Antibody Fv variants against Topoisomerase I damage affected protein 2 from Harpellales

Target (residues written without a prefix): MEDQIYKYLKAAVELSVGDGVYRYNKVNEIEKNILEYSLKKISNLNTKQKIIITCTIIQKDDKGLQMATSIHWDQSTDGTIKYVHETNTMIILVAAYWL

Starting Fv (heavy chain H: and light chain L:, each numbered sequentially): VH: EVKLHQSGAELVNPGASVKISCKAPGYNFIGITMEWVKQRPGHGLEWIGEIDPFDGETNYNEKFKDKATFTADTSSNTAYMQLSSLTSDDSAVYYCAKYGFDYWGQGTTVTVSS VL: DIELTQSPSSMYASLGERVTITCKASQDIIFPVNWFQQKPGKSPKTLIYHASNLADGVPSRFSGSGSGQDYSLIISSLEFEDMGIYYCLQESASSATFGGGTKLELK

Predicted structure:
């Protein structure tokens, strides 16, 4: 299950990233496309759990980014996975959560 | 004004097949799941099914499962729908659309001669 | 399978009137409906996505609302260019269903 979710997140980004250039007036469309593809594929794969998908796109700079997640509901079935994609000008982080 | 571009109108004989193409514009319009829709006069819009060009996965409306076949060519950003064993009931305008239906093709009119 | 029932199937309205078109799902839906306008000889055009979000380039006189099974498209002040057929759509991960359409004509 997790392996297939990771492949879907990766595919969503690769299909949506285009030329990989950060354009503030175009990143919303990239985010929308990533979220729509990911949600469609992952929800069809996992029909029993609640699914949250997040997409963060930042313009690349030298300052870095730190992101952490904590989940508490049912540790035996809950999970998370993320995919990070980097171009010359931007970083795209997509995360899936199932609770 | 970016649109999906569909192949031209078709006049075909009963029992024949027809293949409709749907080309997405450039790399700015991603090859996300392509939707296919039928419209007959007086019948509104009917969903035929969809294809994911990335992995070839398809979903068909059960009504059209034996009528329509989807393919895609990712190198040309083109999706195809083949309609087989044509009858007069297949005379309609056929649309492609991007998943989410925010971009539509111009429509392809198929006329099955009687 | 989810059925969508649009009401009315057709209607007449005058310029400047408030128009309401409804779409009722046969069960609660997770992905809220989209609304489309189709003018004669043209492909459908998105007006509202996810029940209430106005699509780019759509006049602000259009709005959408609803949740669960009951959804509405509202035109606050009808314009001549708003004549046409309106459809609602529900999508799932592996299927889609259109409403039967509402033909809007000038009185």
């Amino acid at each position: 299950m997790e392996d297939q979710i990771y492949k879907y997140l990766k595919a969503a980004v690769e299909l949506s990233v285009g030329d990989g250039v950060y354009r503030y007036n175009k990143v919303n469309e990239i985010e929308k496309n990533i979220l729509e593809y990911s949600l469609k594929k992952i929800s069809n794969l996992n029909t029993k759990q609640k699914i949250i998908i997040t997409c963060t796109i930042i313009q690349k700079d030298d300052k870095g980014l730190q992101m952490a997640t904590s989940i508490h509901w049912d540790q035996s079935t809950d999970g998370t996975i993320k995919y990070v994609h980097e171009t010359n000008t931007m970083i795209i982080l997509v995360a899936a959560y199932w609770l | 004004e970016v649109k999906l571009h569909q192949s031209g109108a078709e006049l075909v004989n009963p029992g024949a097949s027809v293949k409709i193409s749907c080309k997405a514009p450039g790399y700015n319009f991603i090859g996300i799941t392509m939707e296919w829709v039928k419209q007959r006069p007086g019948h509104g819009l009917e969903w035929i099914g969809e294809i994911d060009p990335f992995d070839g996965e398809t979903n068909y409306n059960e009504k059209f499962k034996d009528k329509a076949t989807f393919t895609a060519d990712t190198s040309s950003n083109t999706a195809y729908m083949q309609l087989s064993s044509l009858t007069s009931d297949d005379s309609a305008v056929y649309y492609c659309a991007k998943y989410g239906f925010d971009y539509w093709g111009q429509g392809t009119t198929v006329t099955v001669s009687s | 399978d989810i059925e969508l029932t649009q009401s009315p199937s057709s209607m007449y309205a005058s310029l400047g009137e408030r128009v309401t078109i409804t779409c009722k799902a046969s069960q609660d839906i997770i992905f809220p409906v989209n609304w489309f306008q189709q003018k004669p000889g043209k492909s459908p055009k998105t007006l509202i996505y996810h029940a209430s979000n106005l699509a780019d380039g759509v006049p602000s006189r259009f709005s959408g609302s609803g949740s669960g099974q009951d959804y509405s498209l509202i035109i606050s002040s009808l314009e001549f260019e708003d004549m046409g057929i309106y459809y609602c759509l529900q999508e799932s991960a592996s299927s889609a269903t259109f409403g039967g359409g509402t033909k809007l004509e000038l009185k």

All outcomes are computational predictions from modeled structures, and none has been measured by experiment.

1. H:D52->F/L:A93->W was disfavored by the calculation. The swaps put large aromatic groups into CDR-H2 and CDR-L3. Neither the starting sequence nor the variant had a reliable binding pose, so contacts could not explain the difference.

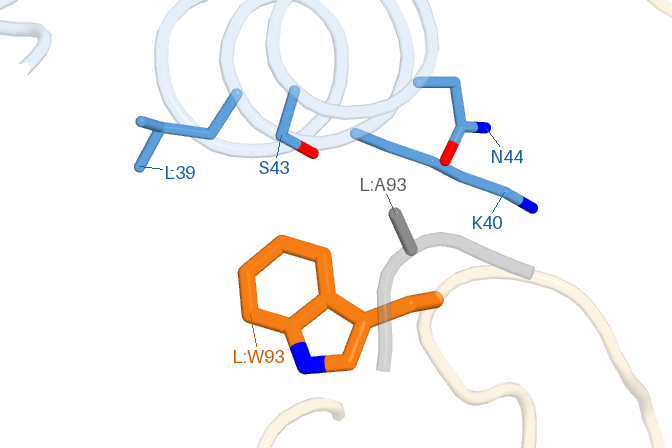
L:A93->W near target L39, K40, S43 and N44, with the old side chain gray, the new one orange and target residues blue. Dashes in these pictures mark polar contacts in a single prediction; some don't hold up in repeat predictions, and the text doesn't count them.

2. H:Y99->I/L:S92->H was predicted to be deleterious. CDR-H3 lost an aromatic ring and CDR-L3 gained one, but the placement of the Fv remained too uncertain to interpret.

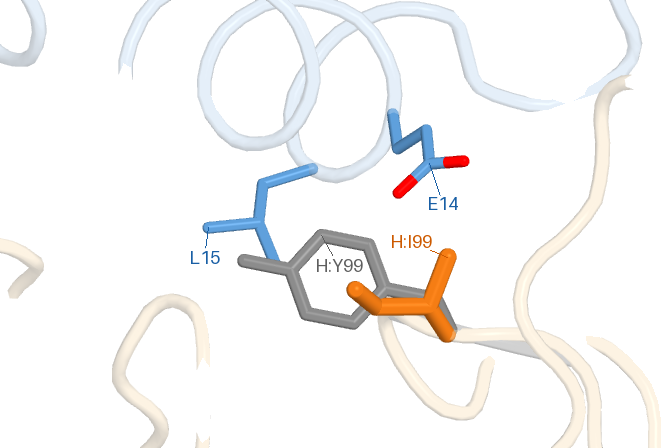
H:Y99->I near target E14 and L15, with the old binder laid onto the new pose.

3. With H:D55->Q/H:Y103->V, computed binding went down. Removing a CDR-H2 charge and shrinking a CDR-H3 side chain still gave no dependable interface, and the starting sequence remained the parent sequence.

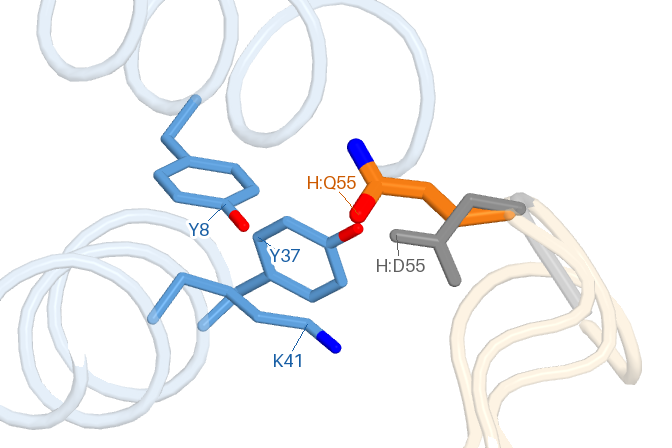
H:D55->Q near target Y8, Y37 and K41.

4. H:G100->P was predicted to stabilize the complex. A well-defined pose appeared, with the CDR-H3 proline resting against E36 on a target helix. Proline restricts a backbone that glycine leaves flexible, so it may have held the loop in a suitable shape. This variant became the parent sequence.

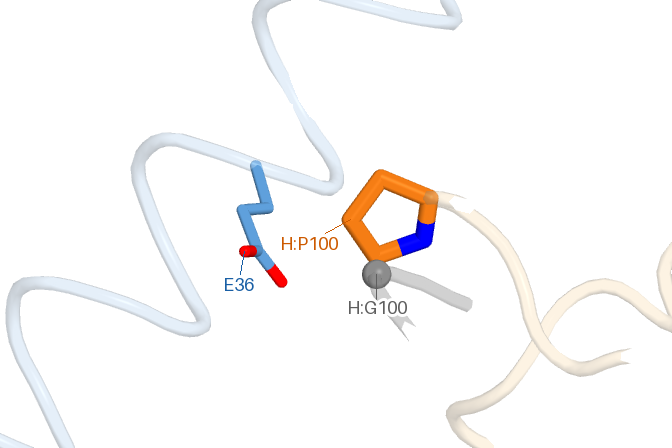
H:G100->P beside target E36.

5. H:F54->Q/L:S94->T was strongly disfavored by the calculation. In the parent sequence, H:F54 of CDR-H2 lay against target A11 and L15, while L:S94 of CDR-L3 only grazed N44. The variant had no reliable pose. A polar amide probably suited that nonpolar patch poorly, although the threonine may also have contributed.

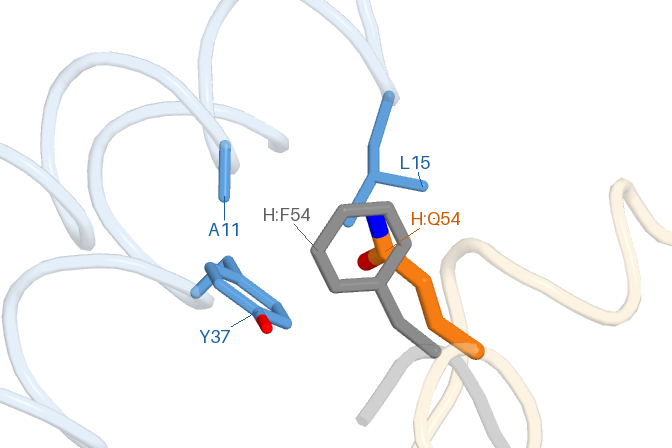
H:F54->Q near target A11, L15 and Y37, with the variant laid onto the earlier pose.

6. For H:E57->W/L:F31->M, the predicted effect was strongly negative. H:E57 in CDR-H2 had formed a salt bridge with target K41 and a hydrogen bond to N44, and L:F31 in CDR-L1 had covered L39 and S43. The pose became uncertain. Either the bulk of tryptophan or the loss of the flat phenyl ring could have been responsible.

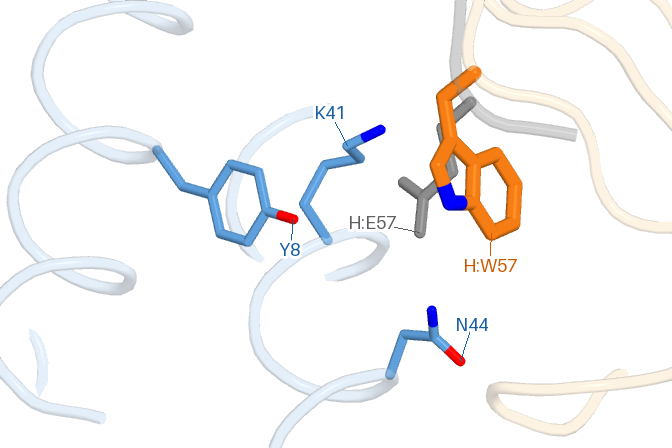
H:E57->W near target Y8, K41 and N44, with the variant laid onto the earlier pose.

7. Computed binding fell sharply with H:E50->W/H:N59->Y, both in CDR-H2. H:E50 had paired with target K40, whereas H:N59 had only brushed N44. No clear pose survived, plausibly because the lysine lost an acidic partner or because the larger rings crowded the interface.

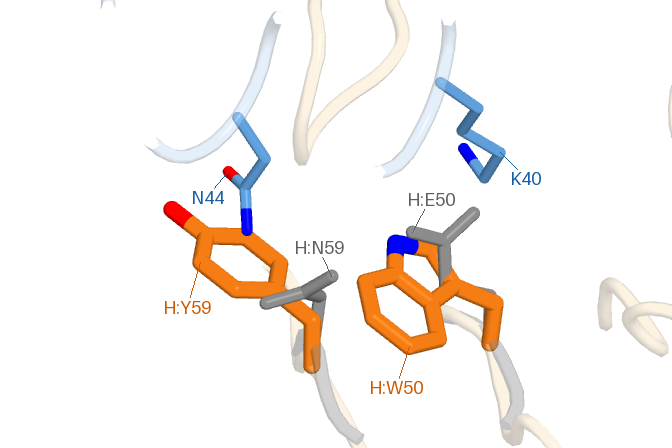
H:E50->W/H:N59->Y near target K40 and N44, with the variant laid onto the earlier pose.

8. H:D52->F/L:S94->N was predicted to destabilize the complex severely. H:D52 had both packed against and hydrogen-bonded to target Y37, and had formed a salt bridge with K41. Phenylalanine could supply neither polar interaction, a likely reason that the pose was lost. The swap at L:S94, which lay lightly against N44, could not be ruled out.

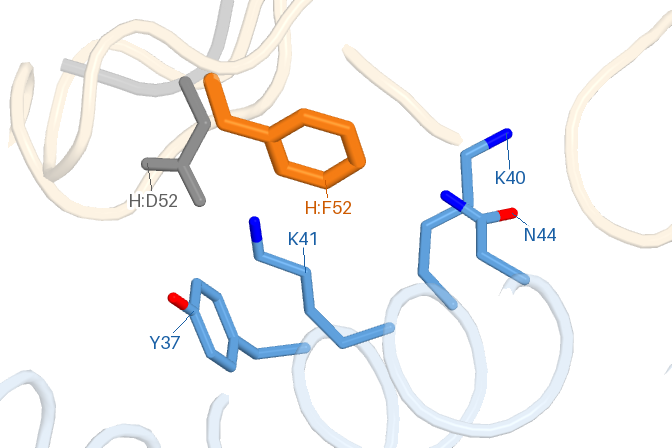
H:D52->F near target Y37, K40, K41 and N44.

9. H:E57->L/L:I30->T was predicted to be neutral. Leucine traded the salt bridge to target K41 and the hydrogen bond to N44 for glancing contacts, and H:D52 stopped packing against Y37. Position L:30 in CDR-L1 made no lasting contact in either form. The H:E57 charge thus seemed dispensable, and its loss alone was unlikely to explain variant 6. The parent sequence was kept.

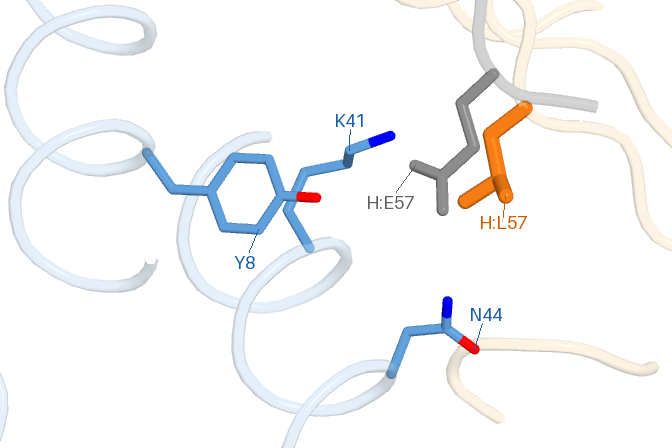
H:E57->L near target Y8, K41 and N44.

10. With H:I32->H/L:A93->G, computed binding went up substantially. In CDR-H1, the isoleucine had made no persistent contact, while histidine just reached target N33 and E36. In CDR-L3, the alanine had packed against N44, while glycine lightly met S43, N44 and N46. Elsewhere, H:E50 gained a hydrogen bond to N44, H:D52 packed against K41, and L:E91 formed a salt bridge with K40. The Fv may have settled more closely onto the helix, though neither swap could be credited alone. Both entered the parent sequence.

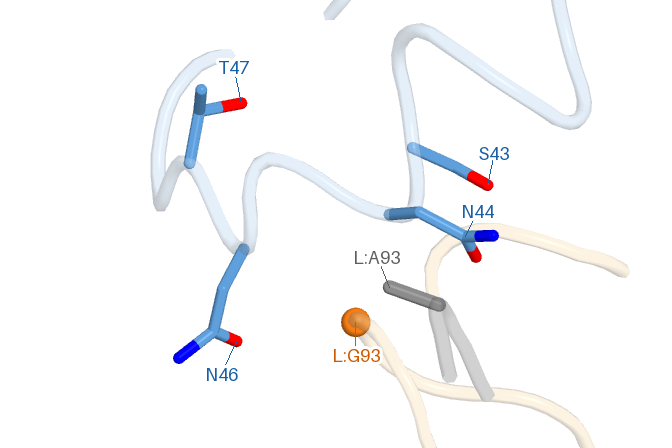
L:A93->G near target S43, N44, N46 and T47.

11. H:E35->Q/H:Y99->Q was predicted to be highly deleterious. Both original residues had engaged target K40, H:E35 of CDR-H1 through a salt bridge and H:Y99 through packing. The variant could not be placed reliably, which suggested that this lysine depended on the charge, the ring or both.

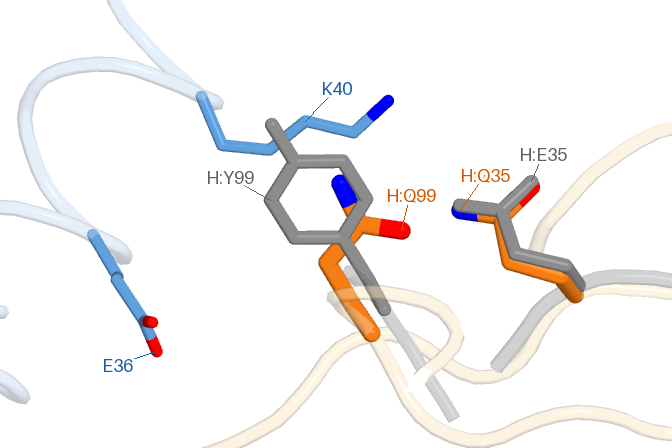
H:E35->Q/H:Y99->Q near target E36 and K40, with the variant laid onto the earlier pose.

12. The calculation strongly disfavored H:F54->K. This swap alone removed the ring from target A11 and L15 and left no dependable pose. Together with variant 5, it suggested that the patch needed a hydrophobic partner rather than a polar or charged one.

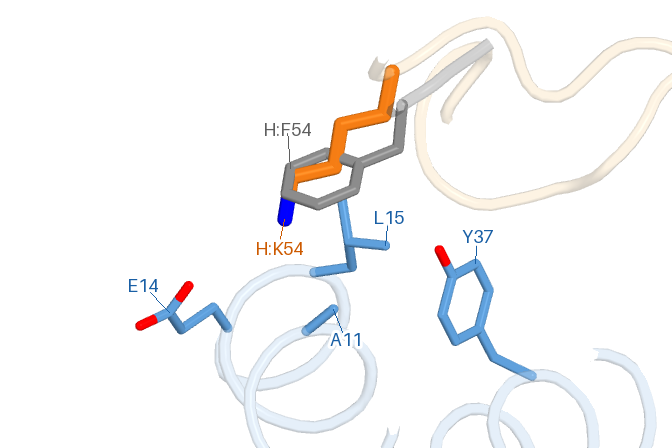
H:F54->K near target A11, E14, L15 and Y37, with the variant laid onto the earlier pose.

13. H:I30->W had a negative predicted effect. The CDR-H1 isoleucine had packed against target L15, but tryptophan made only marginal contact with it. The indole was probably too large to fit the same way.

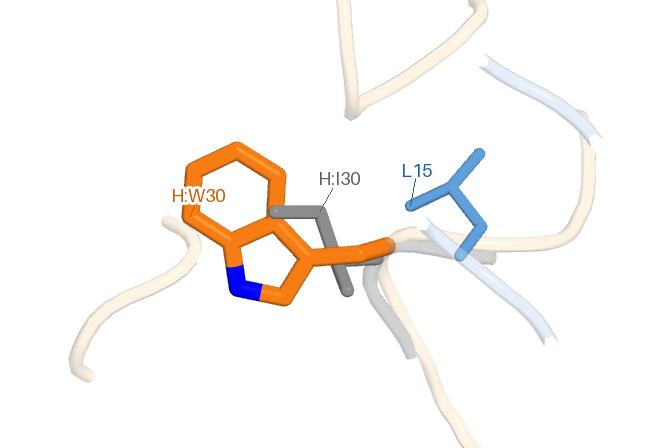
H:I30->W beside target L15.

14. Computed binding dropped steeply for H:H32->R/H:Y99->I. Arginine replaced the histidine's light contacts at target N33 and E36 with a hydrogen bond to N33, while isoleucine lost the tyrosine's packing against K40. The new bond evidently did not compensate, although the cost could not be divided between the swaps.

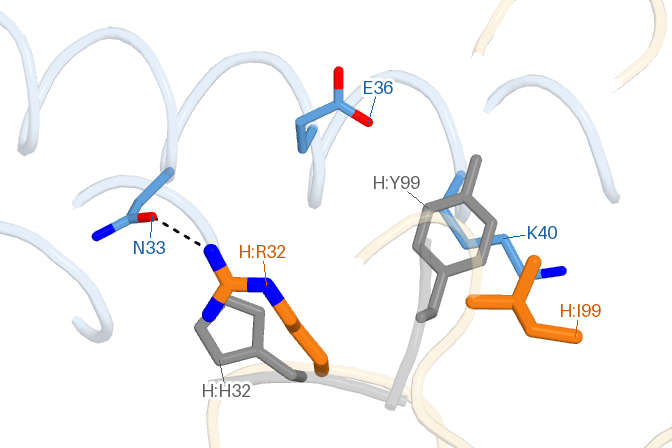
H:H32->R/H:Y99->I near target N33, E36 and K40.

15. L:I29->V/L:S94->G was predicted to be beneficial. Position L:29 in CDR-L1 had no steady contact before or after. Where serine had skimmed target N44, glycine formed a backbone hydrogen bond to it, perhaps because the loop could bend closer without a side chain. An indirect effect of the valine remained possible. Both swaps were carried into the parent sequence.

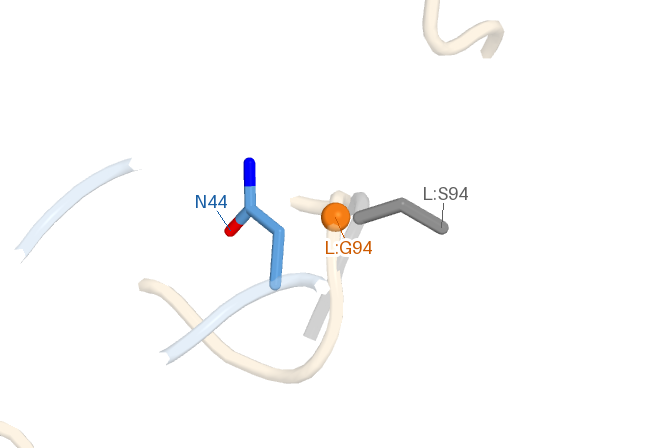
L:S94->G beside target N44.

16. H:I30->L/H:Y99->D was predicted to destabilize the complex. Leucine made only faint contact with target L15 and Y37, where isoleucine had packed against L15. The tyrosine had covered E36 and K40; aspartate kept the K40 packing and added a salt bridge, but lost E36. L:G93 gained a backbone hydrogen bond with S43, yet H:H32 lost the hydrogen bond it had by then formed to E36, and H:P100 lost its packing there. An acid so near E36 may have repelled it.

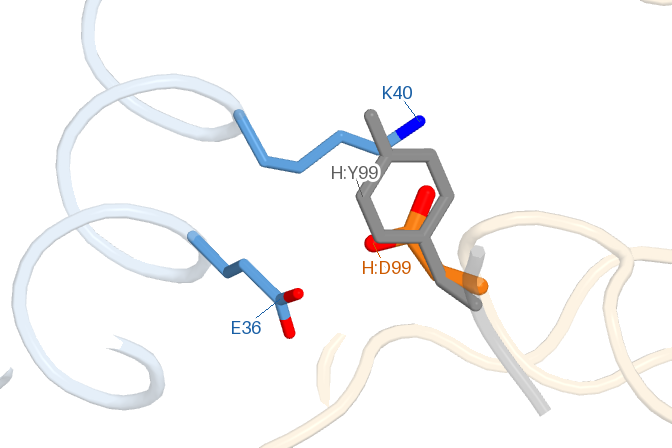
H:Y99->D near target E36 and K40.

17. H:I30->L alone left computed binding essentially unchanged. Leucine again exchanged packing against target L15 for light contact with L15 and Y37. Its tolerance pointed to H:Y99->D as the likely cause of the decline in variant 16. The parent sequence was retained.

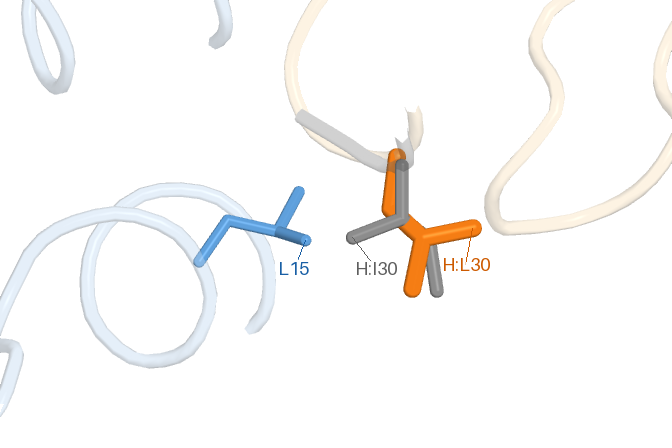
H:I30->L beside target L15.

18. H:I30->V/L:G94->L was disfavored by the calculation. Valine preserved the packing against target L15. Leucine packed against N44 in place of the glycine's backbone hydrogen bond, and H:H32 lost its bond to E36. The CDR-L3 swap was the likelier cause, though it was not tested alone.

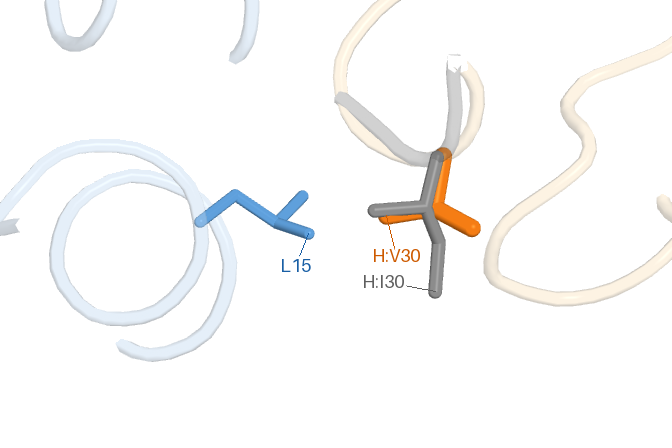
H:I30->V beside target L15.

Variant 15 was the best overall, with predicted binding far above that of the start. It carried H:I32->H/H:G100->P/L:I29->V/L:A93->G/L:S94->G.

Final sequence: VH: EVKLHQSGAELVNPGASVKISCKAPGYNFIGHTMEWVKQRPGHGLEWIGEIDPFDGETNYNEKFKDKATFTADTSSNTAYMQLSSLTSDDSAVYYCAKYPFDYWGQGTTVTVSS VL: DIELTQSPSSMYASLGERVTITCKASQDVIFPVNWFQQKPGKSPKTLIYHASNLADGVPSRFSGSGSGQDYSLIISSLEFEDMGIYYCLQESGGSATFGGGTKLELK

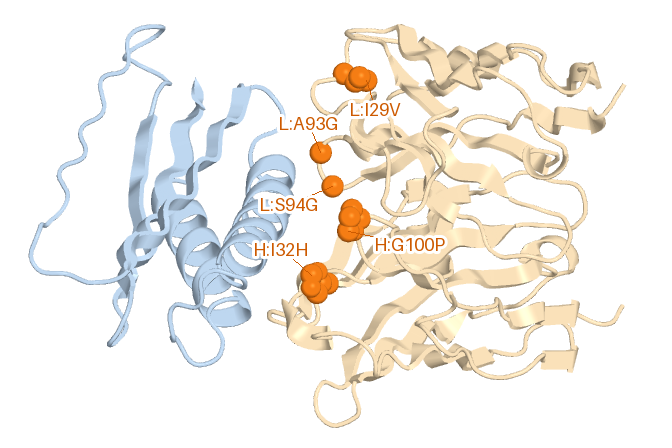
The final complex, with the target pale blue, the binder pale orange and the side chains that differ from the start as orange spheres.

The predictions favored an acidic surface facing the target's helical lysines, with H:E35, H:E50 and L:E91 around K40, and H:D52, H:D55 and H:E57 around K41. H:D52 also bonded to Y37 and H:E57 to Y8, although H:57 appeared to tolerate leucine. The nonpolar A11/L15 patch was best served by the ring of H:F54 and a medium aliphatic side chain at H:30, with H:N28 bonding to the L15 backbone. Target E36 was met by histidine at H:32, proline at H:100 and tyrosine at H:99, which shared the packing against K40 with H:T33. On the light chain, L:F31 covered L39 and S43, and the favored variants placed glycines at L:93 and L:94 beside N44.

The calculations argued against lysine at H:54 and tryptophan at H:30. Less certainly, because the swaps came in pairs, they also argued against removing the acids at H:35, H:50 or H:52, replacing H:Y99, and putting larger side chains at L:93 or L:94.